The target is an ANTAR domain-containing protein from Actinophytocola.

Target sequence: MIDHSELVMSVSQRADVDADTARAAISAVTGTFARHMLNEARERLATALPDTARYAATTLGEIESPDGEQVIEEVAEQLDTTPERARRLSQAVLGALDEAEPGLVDLPTGLRQALEPA

Starting nanobody, numbered sequentially along its chain: QVQLQESGGGLVQAGGSLRLSCAASGNIFSINSMGWYRQAPGKERELVASIFDEYFTNYADSVKGRFTISRDNAKNTVYLQMNSLKPEDTAVYYCAASTKYLPGPGPFRPEKYDYWGQGTQVTVSS

Here is the predicted structure of the unmutated complex.
């Protein structure tokens, strides 16, 4: 299980946002990513971040490799912000998780590439 | 579609305690923030407490130290434990839910909440 306080601090520093914004970003990003992960990857994520486990009960009718831009827009809607800011927050969350537990977030290649810097 | 059902309101003497419950049903996986609001006669609806995960809770100054918000994800239920009740806590208490993650202290924005319960009356007698 990942230390939530350290994760919040890491995201806050990476994205230059306050702690409350970092907490919201962690929740929105991990929840959104979990919906687009294979079951085995989702289960590993749920062990490290138990809040993501609730998405396992979501309808399983959509098992597709999503367009990375559409996923970023989904995050932006949940955070009530712009796609540009949602991308930066998603990058910060992914980077913090990769540092804390490498290999934990096993995303489809298209989504991970959409989050890479231009 | 999400439906919110409050329960636990009633009449209590000052200094007493009540526990409010808000059960969510329907498309509950779209709900990312929940909170409790109250409206006393002749006053505007005001935030009492909000929660979006086990790590983030927010309280109005007037209730800090007396009220505790909590969430049971297995039952999709949010609770408000109200201790040391005062007559000025008398109001209709509403449960509210949002599809957005609503972080931290800031101006209350009722338009950010998509679903509202019918309300439950809390009356604190002196």

Every structure and binding outcome here comes from computation, not experiment.

How does the mutant combining I31E and N32Y in CDR1 with K100H and Y101Q in CDR3 fare against its parent, the starting nanobody?

Result: It is predicted to fare worse. Neither design settles into a reliable position on the target, so contacts cannot explain the difference.

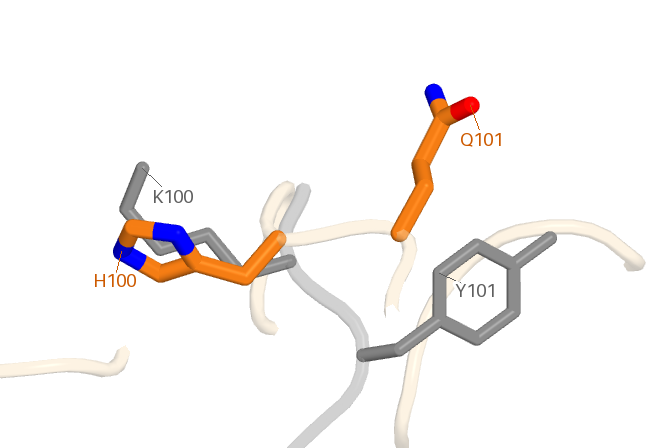
Y101Q and K100H, with the parent laid onto the mutant's pose; old side chains are gray, new ones orange and target residues blue, though none is near enough to draw here. These views use one predicted model apiece and draw its polar contacts as dashes; only those that persist from model to model count as bonds in the text.

Can you make Y55H and F56R in CDR2, together with K100M and Y101W, without losing predicted binding?

Result: No, binding is expected to drop. Again, both placements are too uncertain to interpret, and the starting nanobody remains the parent.

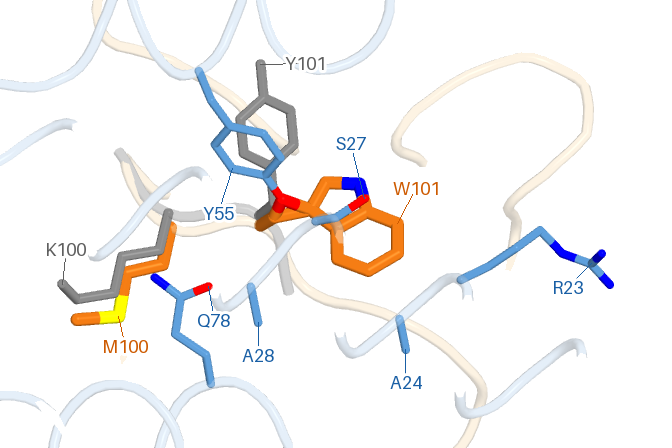
Y101W and K100M near target Arg23, Ala24, Ser27 and Gln78, with the parent laid onto the mutant's pose.

Does Y101R alone raise, lower or preserve modelled binding?

Result: It lowers modelled binding. A flexible, positive side chain replaces an aromatic ring, but there is no dependable pose to show why that hurts.

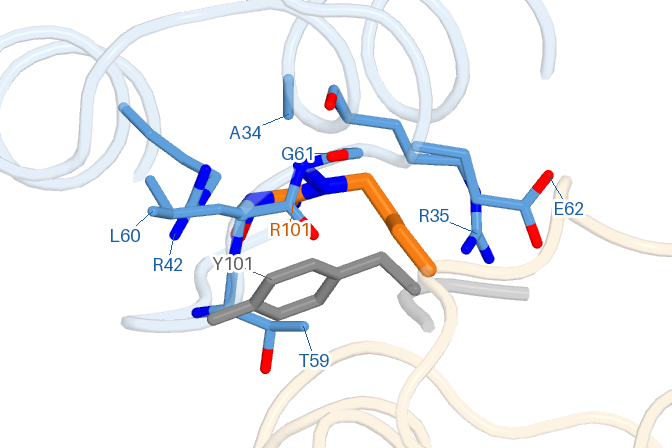
Y101R near target Arg35, Arg42 and Glu62, with the parent laid onto the mutant's pose.

Which label fits T99K in CDR3: beneficial, detrimental or neutral?

Result: Beneficial, by prediction. The nanobody now takes a definite position, with Lys99 just grazing target Gln78. So light a contact hardly explains the gain, although a positive charge may suit the neighboring acidic target residues, Glu77 and Asp80. This mutant becomes the parent.

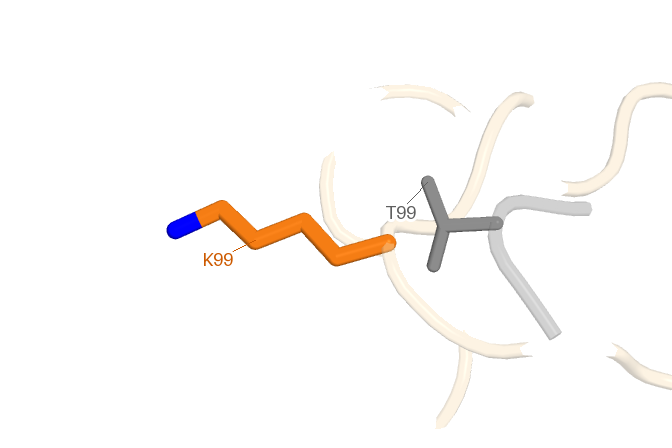
T99K, with no target residue near enough to draw.

What happens to target engagement with Y55F, K99T, P103M and K112D together?

Result: Much weaker engagement is predicted, and the pose becomes uncertain. In the parent, binder Tyr55 rests against target Thr52, Pro103 lies on target Asp20, and Lys112 forms a salt bridge with target Asp80. Reversing the charge at 112 could turn attraction into repulsion, and K99T undoes the previous gain, but the mutations' effects cannot be separated here.

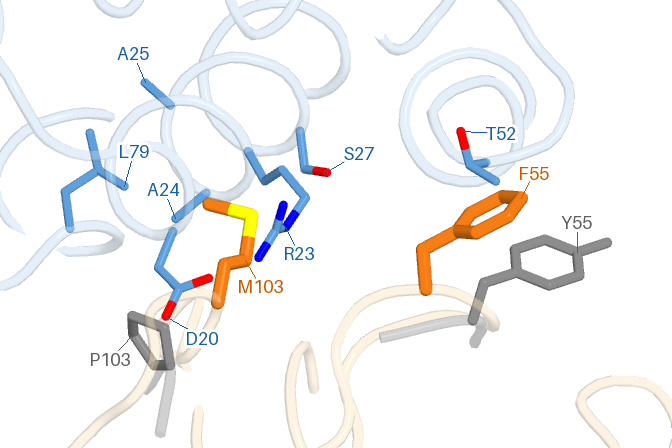
P103M and Y55F near target Asp20, Arg23 and Thr52, with the mutant laid onto the parent's pose.

Is N32K an improvement over the parent?

Result: Yes, a large predicted improvement. Binder Asn32 only brushes target Gln78, while Lys32 sits near target Arg35, a pairing of like charges that does not explain the gain. Elsewhere, binder Asp53 acquires a hydrogen bond to target Ser27, so the benefit may be indirect. The parent now carries N32K and T99K.

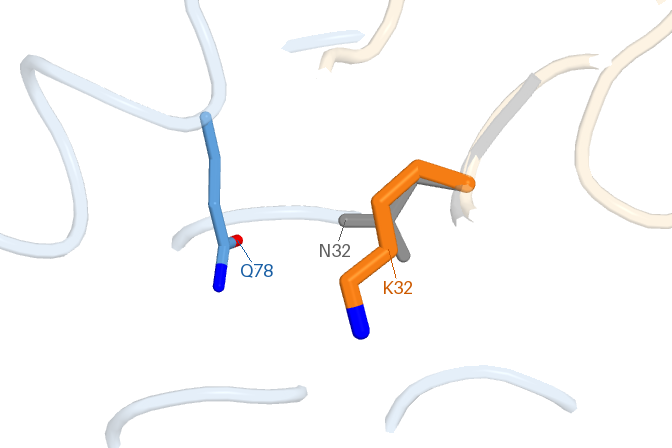
N32K beside target Gln78.

How does Y101Q on its own fare against this parent?

Result: It is predicted to fare far worse, with no reliable pose. Binder Tyr101 lies against target Ala24, Ser27, Ala28, Gln78 and Leu79, and shares a backbone hydrogen bond with that Gln78. The small side chains on this target helix probably leave room for a broad ring, which flexible, polar glutamine replaces poorly.

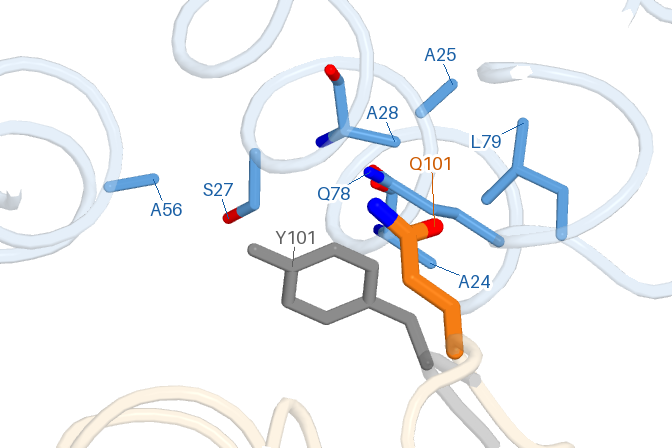
Y101Q among target Ala24, Ser27, Ala28 and Gln78, with the mutant laid onto the parent's pose.

Can you introduce G104S in CDR3 and expect to keep binding?

Result: No, predicted binding drops. Binder Gly104 lightly touches target Asp20, whereas serine finds no consistent partner. Glycine may allow a loop shape that residues with side chains adopt less readily.

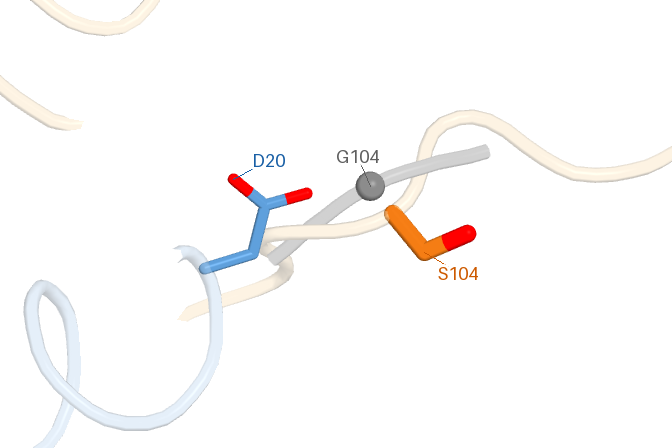
G104S beside target Asp20.

Does F52W in CDR2 raise, lower or preserve computed binding?

Result: It lowers computed binding. Either ring sits against target Arg23 and Ala24, but binder Asp53 loses its hydrogen bond to target Ser27, and binder Phe56 leaves target His4. The bulkier tryptophan may displace its neighbors, at a cost that new contacts from binder Phe29 to target Leu60 and Gly61 do not repay.

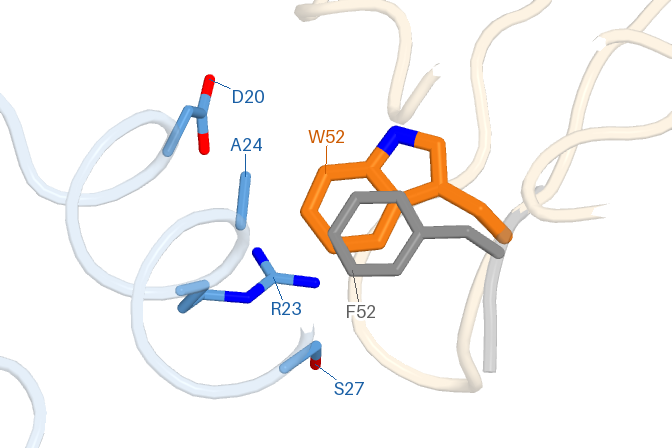
F52W near target Asp20, Arg23, Ala24 and Ser27.

Would you call K100Y beneficial, detrimental or neutral?

Result: Strongly detrimental in the prediction. Binder Lys100 lies against target Asp80, and with tyrosine the nanobody can no longer be placed reliably. A flexible, positive side chain plausibly suits this acidic spot better than a neutral ring, even without a salt bridge.

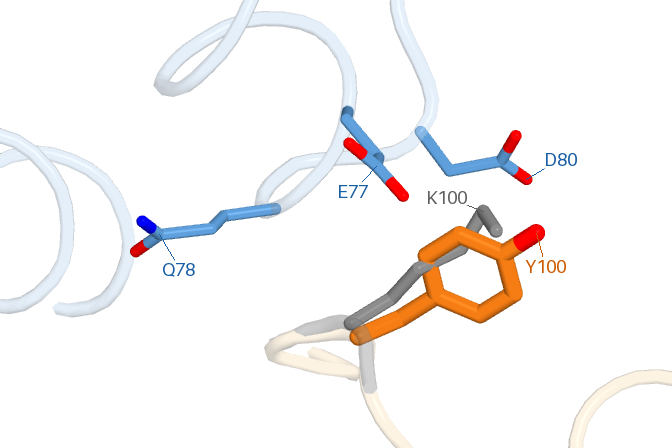
K100Y near target Glu77, Gln78 and Asp80.

What do you predict for target engagement with Y55L, F56D, Y101F and G104A?

Result: Computed engagement is far weaker. Leu55 gives up target Thr52 and only skims target His4. Where Phe56 contacts target His4, Arg23 and Thr52, Asp56 forms a salt bridge with that arginine but approaches the target's negative Asp20.

Phe101 keeps the backbone bond to target Gln78 yet loses target Ala24 and Leu79. Ala104 leans on target Asp20, and binder Asp53 loses its bond to target Ser27. Lost packing and charge repulsion may together outweigh the new salt bridge.

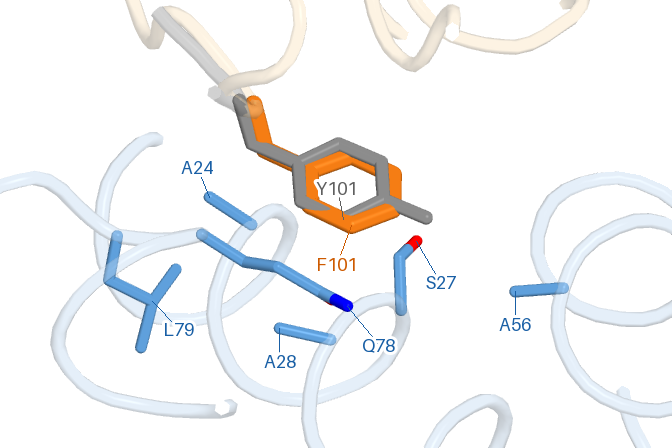
Y101F among target Ala24, Ser27, Ala28, Gln78 and Leu79.

Is the mutant with F52W, Y55G, F56Y and G106D an improvement over the parent?

Result: Yes, a predicted improvement, in a shifted pose. Trp52 stays on target Arg23 and Ala24, Gly55 has no lasting contact, and Tyr56 lies against target Asp20 and Arg23. Asp106, replacing a glycine with no steady partner, comes near the target's similarly charged Asp80.

Binder Glu54 gains a salt bridge with target Arg23, and binder Phe29 meets target Thr58. In exchange, binder Asp53 loses its bond to target Ser27, while Tyr101 and Lys112 stop packing against target Gln78 and Asp80, respectively. Since F52W alone is unfavorable, its companions or the combination presumably supply the gain. All four mutations pass into the parent.

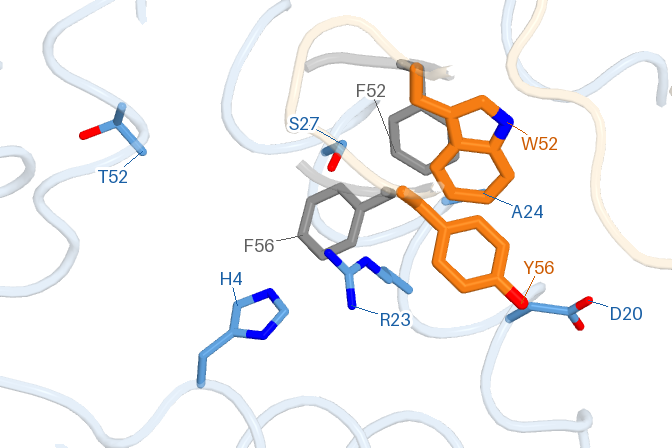
F56Y and F52W near target His4, Asp20, Arg23 and Ala24.

How does D106N fare against the new parent?

Result: It fares worse in the prediction. Asparagine removes the negative charge near target Asp80 but makes no steady contact. Easing repulsion would ordinarily help, so the contacts leave this loss unexplained.

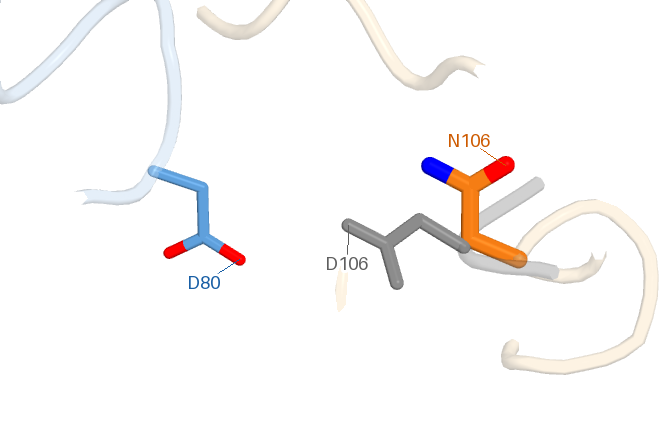
D106N beside target Asp80.

Can you combine K32H, D53F, Y56F and G104H without sacrificing modelled binding?

Result: No, binding is expected to fall. His32 retains contact with target Gln78, as Phe56 does with target Asp20 and Arg23. Phe53 trades a salt bridge with target Arg54 for packing. His104 touches target Asp20 and hydrogen-bonds to target Asp18, replacing glycine's backbone bond to Asp20.

Binder Glu54 also loses its salt bridge. These losses may outweigh added packing by binder Pro103 and Lys112 and the separation of Asp106 from target Asp80, though no single mutation can be blamed.

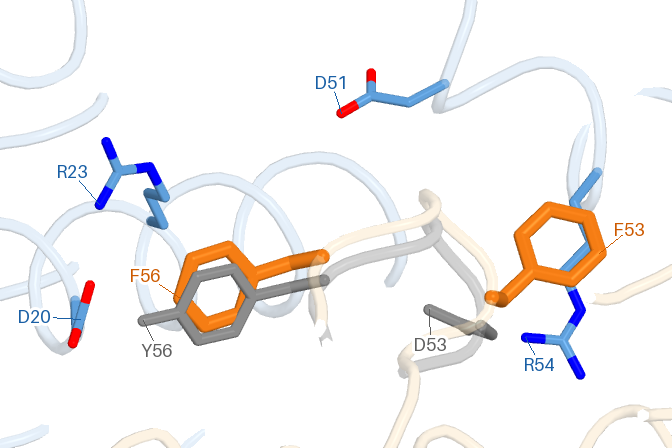
Y56F and D53F near target Asp20, Arg23, Asp51 and Arg54.

Does K99T alone raise, lower or preserve predicted binding?

Result: It sharply lowers predicted binding. In this parent, Lys99 forms a salt bridge with target Glu77, where the shorter, neutral threonine offers only a hydrogen bond. Binder Lys100 takes over the bridge and Phe29 moves from target Thr58 to Thr59, but Glu54 loses its bridge to target Arg23 and Tyr56 leaves target Asp20. Lys99 therefore seems to help position the whole interface.

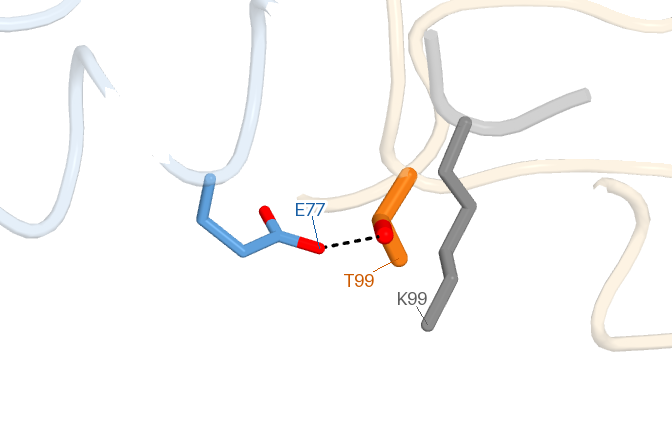
K99T beside target Glu77.

The best design overall carries N32K, F52W, Y55G, F56Y, T99K and G106D. It has a confidently modelled interface and is predicted to bind far better than the starting nanobody.

Final sequence: QVQLQESGGGLVQAGGSLRLSCAASGNIFSIKSMGWYRQAPGKERELVASIWDEGYTNYADSVKGRFTISRDNAKNTVYLQMNSLKPEDTAVYYCAASKKYLPGPDPFRPEKYDYWGQGTQVTVSS

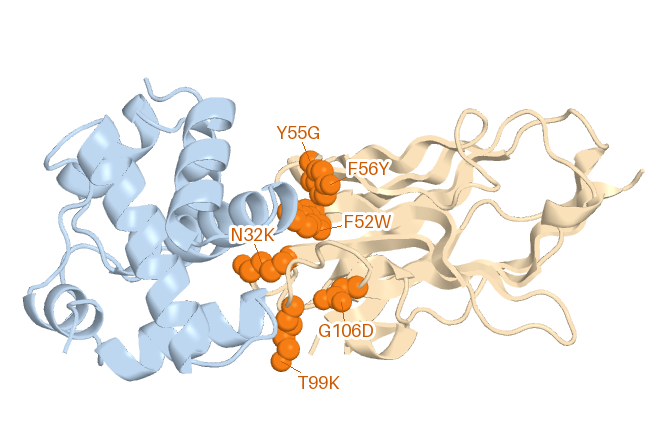
The final complex, with the target pale blue, the binder pale orange and side chains that differ from the start as orange spheres.

The predictions favor a binder that brings positive side chains to the target's stretch from Glu77 to Asp80. Binder Lys99 and Lys112 form salt bridges there, while Lys32 and Lys100 lie against it. Single mutations support lysine at 32, 99 and 100; the evidence at 112 comes only from a combined mutant.

Along the target helix from Asp20 to Ala28, they favor aromatic cover: above all binder Tyr101 over the small side chains, with rings at 52 and 56 against target Arg23. Binder Pro103 and Gly104 fit beside target Asp20, and Phe29 rests on target Thr58. Acidic binder residues at 53 and 54 pair with target Arg54 and Arg23, respectively, though neither is tested alone.

The predictions discourage removing those lysines, replacing Tyr101 or adding a side chain at 104. They also caution against judging a binder residue out of context: Trp52 is favored only alongside other mutations, and Asp106 is preferred to asparagine despite a nearby like charge.